# Tuning a nanobody against a scallop glutathione S-transferase

A phenylalanine on one of the target's helices lies against several side chains of the starting nanobody, offering a flat, nonpolar surface near a group of charged residues. The target is glutathione S-transferase 1 from Pectinidae, and the binder is a 113-residue nanobody (VHH).

Target sequence: MPKYKVTYFESAGRAELTRLALCVAKQPFEDVRLKPEEWALQKESTPQGMLPILEVDEHIICQSGAMVRYIAREYGLYGNGNTENTEVDVILETTEDFVKDLIKFFYEKDPDKKTEAIKNFFDTTLPKFVAIYYEILCNNNGGNGWMVGSTVTIADLYVFSIFDGIKSFYGDDAVKAYTGNEKLEAHCKRVTEIPEIKNWLQRRPKE

Starting design: DVQLQASGGGSVQAGGSLRLSCVASQNTLEDFDVGWYRQVPGSQRERVALIIGKIIIYAGSVEGRFTISRDNAKNSIYLQMNNLKPEDSAVYYCRAIDEESYWGQGTQVTVSS

In silico complex, binder last:
């Protein structure tokens, strides 16, 4: 059994998808969360000077997308065959676009421009991506299962994780387009009812 | 990095008021979004109030009773808590936010019946 260690900052952030994947795979892992001063001491020892990293025994994997895909390939969380693998990648890359729009607010220093960007994101961008995820879900097994194929994949975990993060930060009303969608709400519940996910969500460090 | 120091907690009778303060050091707050959170033992932290740009968000349970403010000249964040109720008893944390989150240590608020 490989020894897994995930290292990131004191948050869910870019490491959370890998943590969720390890939980679903039933793989114990060390969850290392660095304070800024601890990171300053370790930065030069990481492959690209960045977090997160995943250690698999003596090997170090960087890049959050590569880390989670490594776990997904190893434990059957990536779909079956090239077509389903590609469908998973479409959702992951779509979700990266969504995240990119989400995080750019934090770099805007003008309060008026920041306020306008946040309003546009919740009024326009978020409903657009909800519609995309709804269509994907409904085109797979009538929307009553997973995003891809017949079993859970990292695509399901990523969509769940992003909306969970938005809800935690901005509040329940911010994601009402998502939670008010009957199919996506049911999908979210399917993810949270996975025993290892349910247990992780209860015991994970507070942000 | 920013370091946050929260203060102003204490014990008060229901219907009373408290003002929490949070002072930043090591960096200025003016480039951060800011907020107050609270936690009862055994529960997750809940957002009480948050300032993002010019948007202010309150938890429904405190709206109309609590007011968040910031004073960039004093590098400080405040939470004015009026008409306190026993269910407001918790450890209160201030938070500063850019692409990462920075938390103060908690200050205990206890509201007796």
């Amino acid at each position: 059994m490989p020894k897994y260690k995930v290292t990131y900052f004191e948050s869910a952030g870019r490491a959370e998808l890998t943590r969720l994947a390890l939980c679903v795979a039933k793989q114990p892992f060390e969850d290392v969360r660095l304070k800024p001063e601890e990171w300053a001491l370790q930065k030069e020892s990481t492959p690209q000077g960045m977090l997160p990293i995943l250690e698999v025994d003596e090997h170090i994997i960087c890049q959050s997308g590569a880390m989670v895909r490594y776990i997904a390939r190893e434990y059957g969380l990536y779909g079956n065959g090239n077509t389903e693998n590609t469908e998973v990648d479409v959702i992951l890359e779509t979700t990266e676009d969504f995240v990119k729009d989400l995080i750019k607010f934090f770099y805007e220093k003008d309060p008026d421009k920041k306020t306008e960007a946040i309003k546009n994101f919740f009024d326009t961008t978020l409903p657009k991506f909800v519609a995309i995820y709804y269509e994907i879900l409904c085109n797979n097994n009538g929307g009553n299962g997973w995003m891809v194929g017949s079993t859970v994949t990292i695509a399901d975990l990523y969509v769940f994780s992003i909306f969970d993060g938005i809800k935690s930060f901005y509040g329940d009303d911010a994601v009402k387009a998502y939670t008010g969608n009957e199919k996506l709400e049911a999908h979210c519940k399917r993810v949270t009812e996975i025993p290892e996910i349910k247990n992780w969500l209860q015991r994970r460090p507070k942000e | 990095d920013v370091q946050l120091q929260a203060s102003g907690g204490g014990s008060v009778q229901a219907g009373g008021s408290l003002r929490l303060s949070c002072v930043a050091s090591q960096n200025t707050l003016e480039d951060f979004d800011v907020g107050w959170y609270r936690q009862v033992p055994g529960s997750q932290r809940e957002r009480v109030a948050l300032i993002i740009g010019k948007i202010i968000i309150y938890a429904g349970s405190v709206e109309g009773r609590f007011t968040i403010s910031r004073d960039n000249a004093k590098n400080s964040i405040y939470l004015q808590m009026n008409n306190l109720k026993p269910e407001d008893s918790a450890v209160y944390y201030c938070r500063a936010i850019d692409e990462e989150s920075y938390w103060g240590q908690g200050t205990q608020v206890t509201v007796s019946s």

All structures here are computed, and the outcomes are assessments of those modelled interfaces, not measurements. Numbering runs sequentially along each chain and follows no antibody scheme. Mutations are always in the binder, and each variant is built on and compared with the best design so far.

## 1. G53I + I57L + E99P

What happens when G53I and I57L in CDR2 are combined with E99P in CDR3?

Result: The variant ranks lower and is set aside. Originally, the binder's Gly53 grazes target Pro111, Lys114 and Thr115, its Ile57 brushes target Tyr170, and its Glu99 rests on target Tyr107. The variant cannot be placed reliably. Isoleucine may crowd the glycine's space, or proline may constrain CDR3, but the effects cannot be separated.

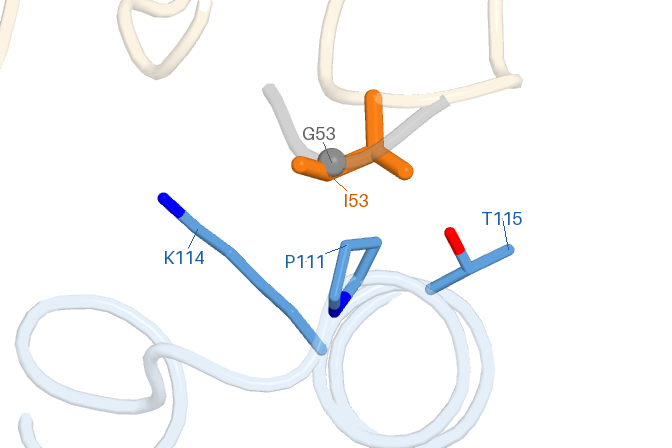
G53I beside target Pro111, Lys114 and Thr115, with the old side chain gray, the new one orange and target residues blue. Only one of the repeated predictions is pictured each time, with dashes for its possible hydrogen bonds; only those that persist from model to model count as bonds in the text.

## 2. D33E

How does the design respond to D33E, which lengthens an acidic side chain in CDR1?

Result: Predicted binding is reduced, so the binder keeps Asp33. The aspartate lies against target Lys114 and forms a salt bridge with it, whereas glutamate leaves the pose uncertain. Since the charge is the same, side-chain length probably matters here.

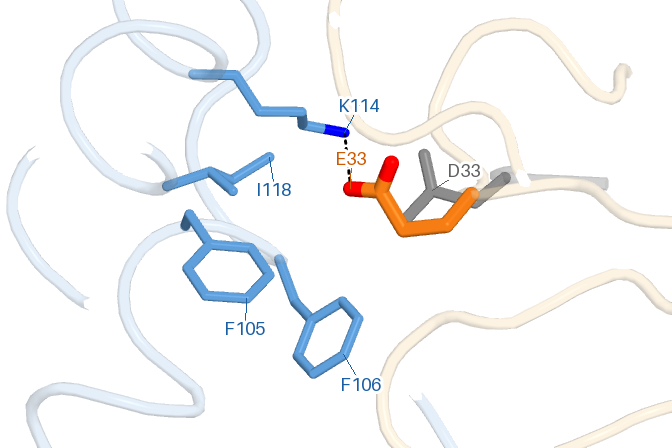
D33E with target Phe105, Phe106, Lys114 and Ile118.

## 3. G53I + I55N + D98K

What follows from G53I and I55N in CDR2, together with D98K in CDR3?

Result: This variant underperforms in silico and is dropped. The binder's Ile55 normally covers target Thr115 and Ile118, a patch that should suit a hydrocarbon better than an amide. D98K reverses a charge at the edge of target Phe106, and G53I again adds bulk near target Pro111. No dependable pose emerges, and any of these mutations could be responsible.

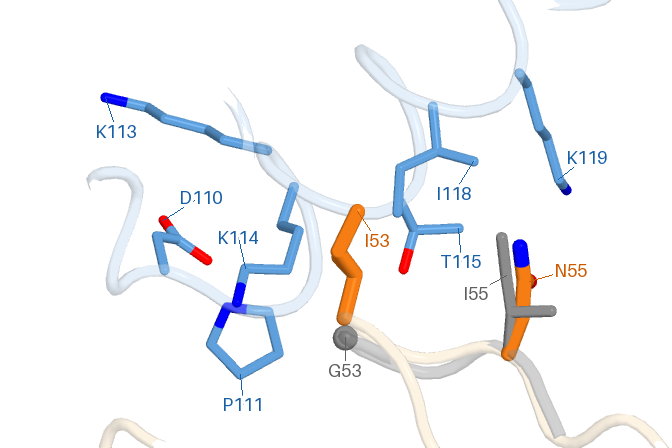
G53I and I55N, laid onto the earlier design's pose, near target Pro111, Lys114, Thr115, Ile118 and their neighbours.

## 4. K54V

What does K54V, a swap from charged to nonpolar in CDR2, do?

Result: Predicted affinity decreases, and the mutation is discarded. The binder's Lys54 lies against target Pro111 and Asp112, forms a salt bridge with Asp112 and makes a backbone hydrogen bond to Thr115. With valine, the model settles on no clear arrangement. Its side chain offers the aspartate no polar partner, which may explain the loss.

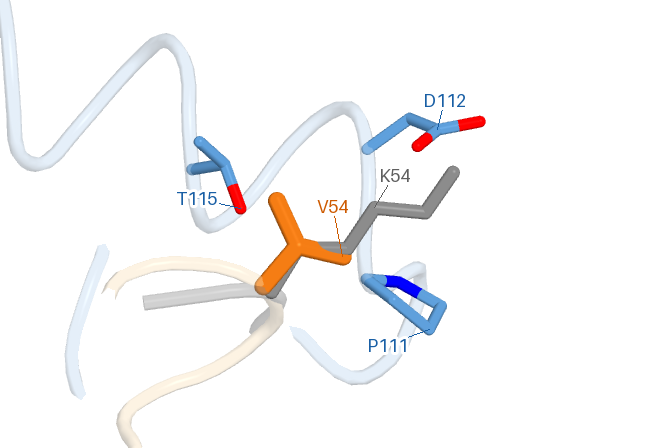
K54V with target Pro111, Asp112 and Thr115.

## 5. I52V + I97L + Y102L

How does the binder fare with I52V in CDR2 and I97L + Y102L in CDR3?

Result: Predicted binding is essentially unchanged, and the starting design stays. The binder's Ile52 contacts target Ile118, Phe169 and Tyr170, while the shorter valine keeps only Phe169. Leucine at 97 preserves contact with Phe169, and leucine at 102 skims target Pro36 as tyrosine does. Framework Arg47 gains a hydrogen bond to the backbone of target Ser168, so gains and losses may cancel.

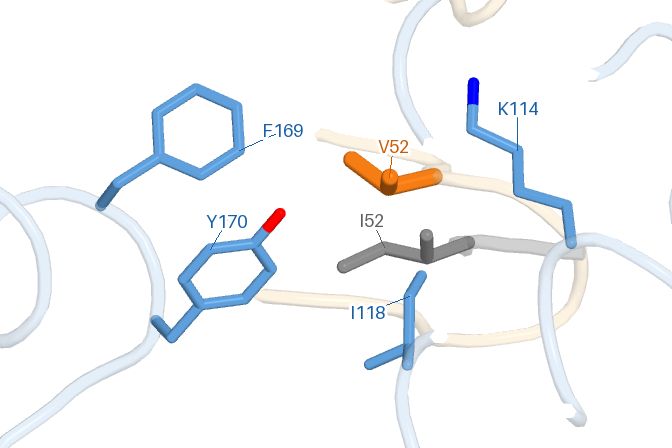
I52V with target Lys114, Ile118, Phe169 and Tyr170.

## 6. G53Q

What is the effect of G53Q alone in CDR2?

Result: The variant ranks lower, so glycine remains. The binder's Gly53 sits just against target Pro111, Lys114 and Thr115, and with glutamine the placement becomes unreliable. This isolated mutation suggests that the position has little room, or needs a backbone shape that glycine adopts most easily.

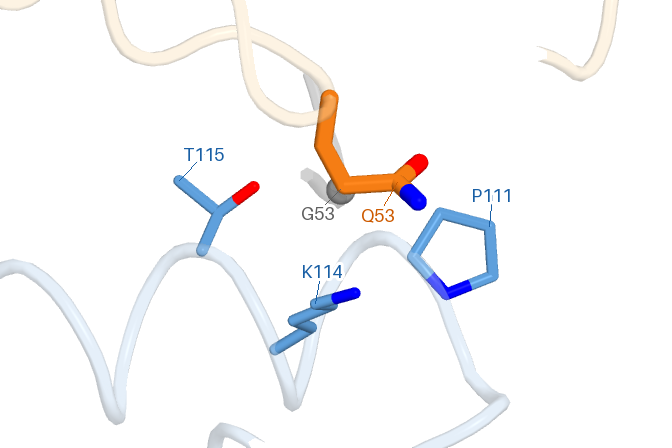
G53Q with target Pro111, Lys114 and Thr115.

## 7. R95Y

How does R95Y, at the base of CDR3, affect the design?

Result: Predicted binding is reduced, and the binder retains Arg95. Arginine lies against target Phe169, while the tyrosine variant yields no trustworthy pose. Aromatic rings often pair well, but a rigid ring may not fit where a flexible, positively charged chain does.

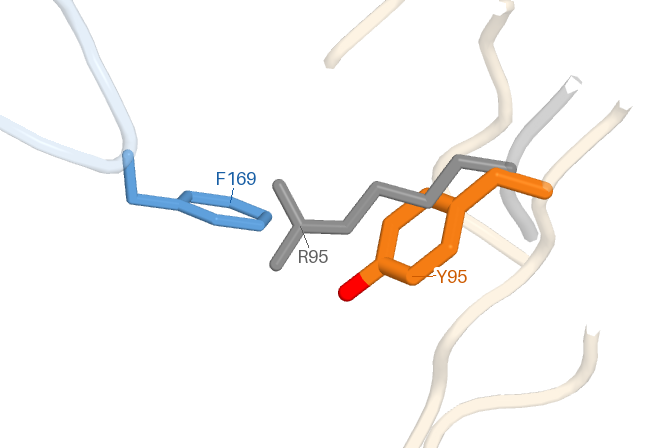
R95Y with target Phe169.

## 8. Y102D

What comes of Y102D, which trades a ring for an acid in CDR3?

Result: The variant ranks about level and is not adopted. The binder's Tyr102 has only a glancing contact with target Pro36. Aspartate ends up near the like charge of target Glu37, the pose shifts, and the binder's Glu99 loses its contact with target Tyr107. These changes look unfavorable, so the contacts do not explain the tie.

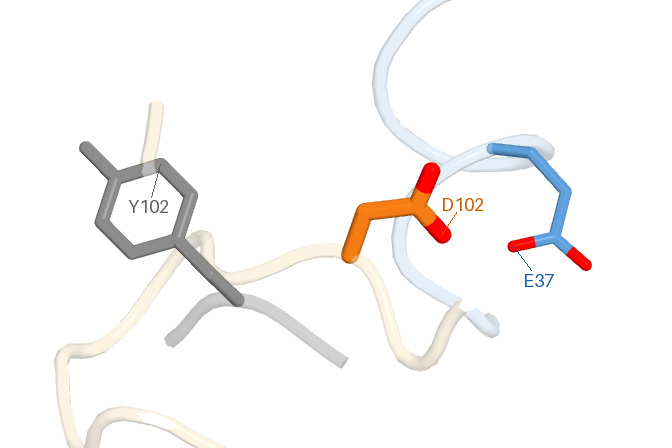
Y102D near target Glu37, with the old binder laid onto the new pose.

## 9. E100L

What does E100L, a swap from charged to nonpolar in CDR3, do?

Result: Predicted affinity increases greatly, making this the best design so far. The binder's Glu100 contacts target Phe9, and leucine keeps that contact while also reaching target Pro36. Both partners are nonpolar. Leucine probably covers them without the cost of stripping water from a carboxylate.

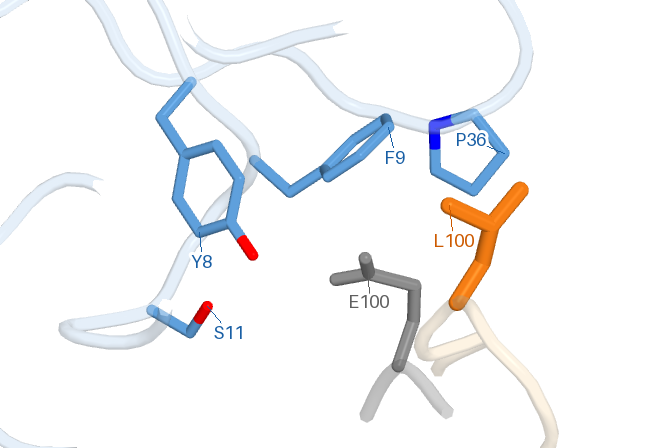
E100L with target Tyr8, Phe9, Ser11 and Pro36.

## 10. I52V + G53I + I97L

With Leu100 in the binder, what happens on adding I52V + G53I in CDR2 and I97L in CDR3?

Result: The variant ranks far lower and is dropped. Beforehand, the binder's Ile52 meets target Ile118, Phe169 and Tyr170, and its Ile97 meets Phe106 and Phe169. Afterwards, no pose is credible. I52V and I97L are tolerated in variant 5, so suspicion falls on G53I and crowding near target Pro111, although the background differs.

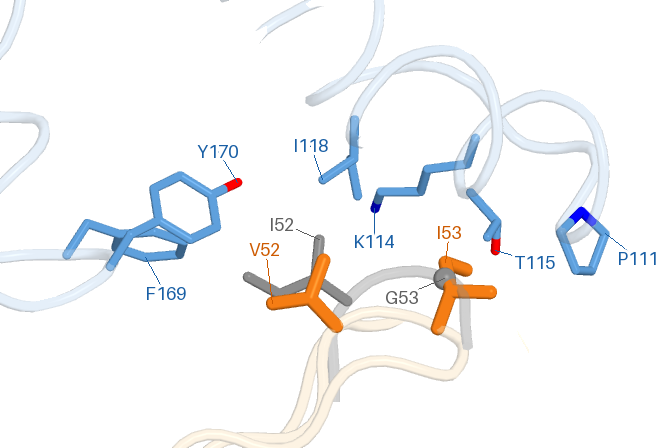
I52V and G53I with target Pro111, Lys114, Thr115, Ile118, Phe169 and Tyr170.

## 11. L50M

How does the design respond to L50M in CDR2?

Result: It underperforms in silico, so the binder keeps Leu50. Leucine sits firmly against target Phe169, whereas methionine only grazes it. The binder's Trp103 gains contact with target Glu207, but its Asp33 loses close packing with target Lys114. The branched leucine seems to fit the ring better than an unbranched, flexible chain.

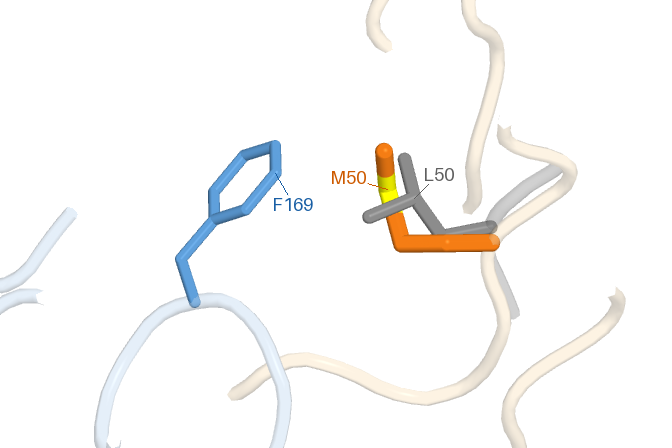
L50M with target Phe169.

## 12. I52T

What follows from I52T, which puts a smaller, polar side chain in CDR2?

Result: Predicted binding is improved, and the mutation joins E100L in the best design so far. Isoleucine's contacts with target Ile118, Phe169 and Tyr170 give way to light touches on Lys114, Ile118 and Tyr170. The binder's Arg47 gains packing with Phe169, while its Ile97 loses Phe106 and Phe169. Its Asp33 loses packing with Lys114 but keeps the salt bridge. The interface may settle differently around threonine, though the contacts do not readily explain the gain.

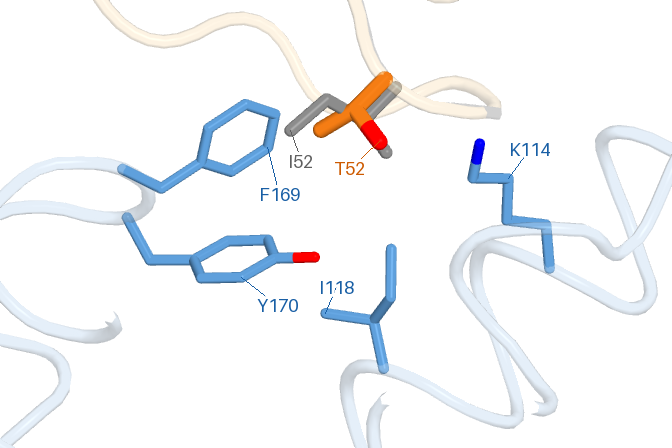
I52T with target Lys114, Ile118, Phe169 and Tyr170.

## 13. E99I

What is the effect of E99I, next to the binder's Leu100 in CDR3?

Result: Predicted affinity holds roughly steady, and the binder keeps Glu99. Glutamate rests on target Tyr107, and isoleucine contacts both Tyr107 and Phe9. The added nonpolar contact brings no clear benefit, so what helps at one position need not help at its neighbour.

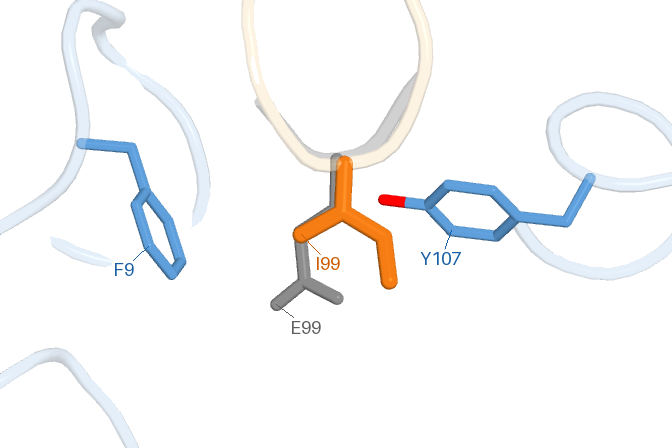
E99I with target Phe9 and Tyr107.

## 14. D33E

How does D33E fare in a binder that now carries I52T + E100L?

Result: Predicted binding is sharply reduced, and aspartate stays. Glutamate preserves the salt bridge to target Lys114 and adds packing against Lys114 and Phe106. The binder's Thr52 gains contact with target Ile118, and its Ile97 with Phe169. However, its Gln44 loses target Pro205 and its Arg47 loses packing with Phe169. The longer chain may disturb the wider fit, which would agree with variant 2.

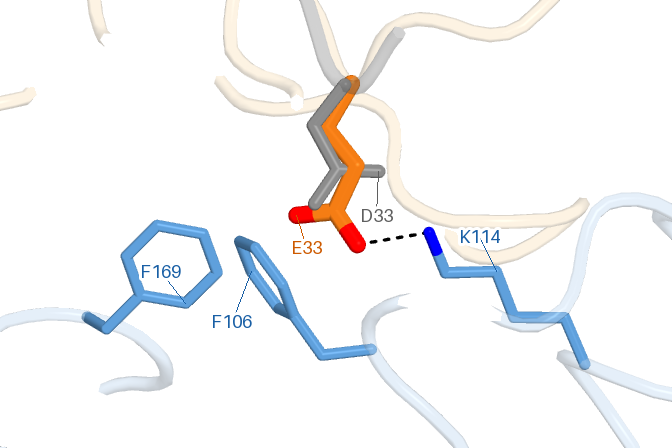
D33E with target Phe106, Lys114 and Phe169.

## 15. G53Q + K54N + L100Y

What comes of combining G53Q + K54N in CDR2 with L100Y in CDR3?

Result: The variant ranks far lower and is discarded. It replaces the binder's glycine beside target Pro111, the lysine paired with target Asp112, and the leucine covering target Phe9 and Pro36. Its pose is too uncertain to interpret. G53Q is already unfavorable alone, so this says little about the other two mutations.

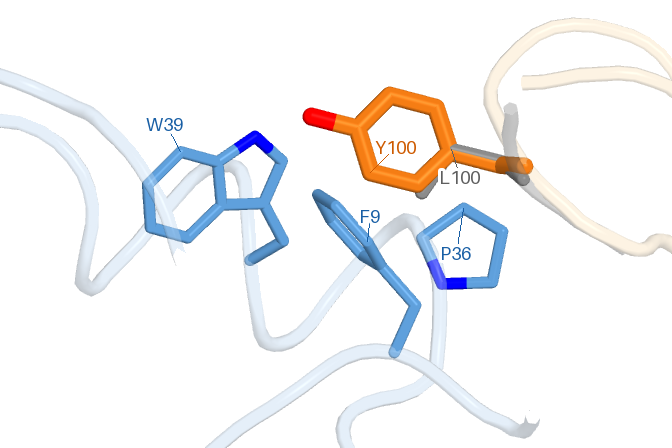
L100Y, laid onto the earlier design's pose, with target Phe9, Pro36 and Trp39.

## 16. D31G + F32Y + K54N

What happens when D31G + F32Y in CDR1 are combined with K54N in CDR2?

Result: The variant outperforms the best design so far in silico, and all three mutations are kept. The binder's Asn54 replaces the salt bridge to target Asp112 with a hydrogen bond, lies against Pro111 and Thr115, and retains the backbone hydrogen bond to Thr115. Unlike valine, it still gives the aspartate a polar partner. The binder's Asp31 rests on target Lys109, whereas glycine only skims Glu108 and Lys109. Neither residue at binder position 32 touches the target consistently. No single mutation can be credited.

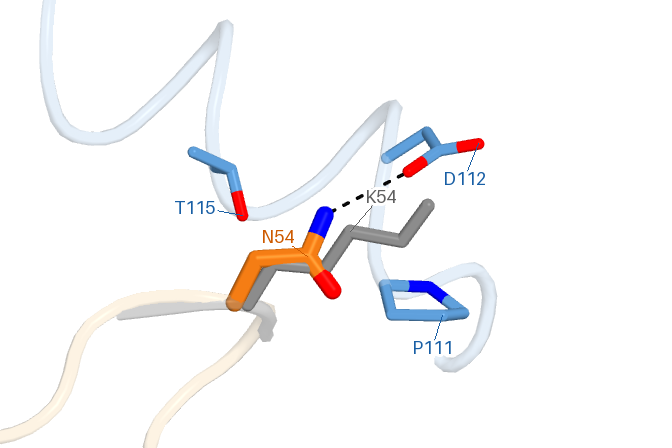
K54N with target Pro111, Asp112 and Thr115.

## The final design and the target's preferences

The best design overall carries D31G + F32Y + I52T + K54N + E100L. It ranks far higher than the start, and its interface is modelled with confidence.

Final design: DVQLQASGGGSVQAGGSLRLSCVASQNTLEGYDVGWYRQVPGSQRERVALITGNIIIYAGSVEGRFTISRDNAKNSIYLQMNNLKPEDSAVYYCRAIDELSYWGQGTQVTVSS

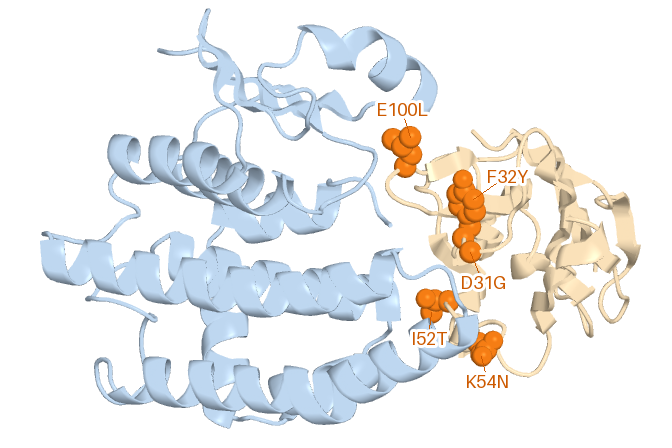
The whole final complex, with the target pale blue, the binder pale orange and side chains that differ from the start as orange spheres.

The predictions favor leucine at binder position 100, covering target Phe9 and Pro36, which gives the largest single gain. Around target Phe169 they favor the binder's branched Leu50, arginine over tyrosine at 95, and threonine over isoleucine at 52. The binder's Ile55 and Ile57 supply nonpolar contact with target Ile118 and Tyr170, though neither is tested alone.

For polar contacts, the predictions favor a short acid at binder position 33, facing target Lys114, and a hydrogen-bond donor at 54, facing target Asp112. In the final model, the binder's Asp98 also pairs with target Lys109, and its framework Gln44 and Arg47 hydrogen-bond to the target backbone. Binder positions 99 and 102 appear more tolerant.

The changes to avoid, on these predictions, are glutamate at binder position 33, methionine at 50, valine at 54, tyrosine at 95 and added bulk at 53, where every variant that replaces the glycine ranks lower.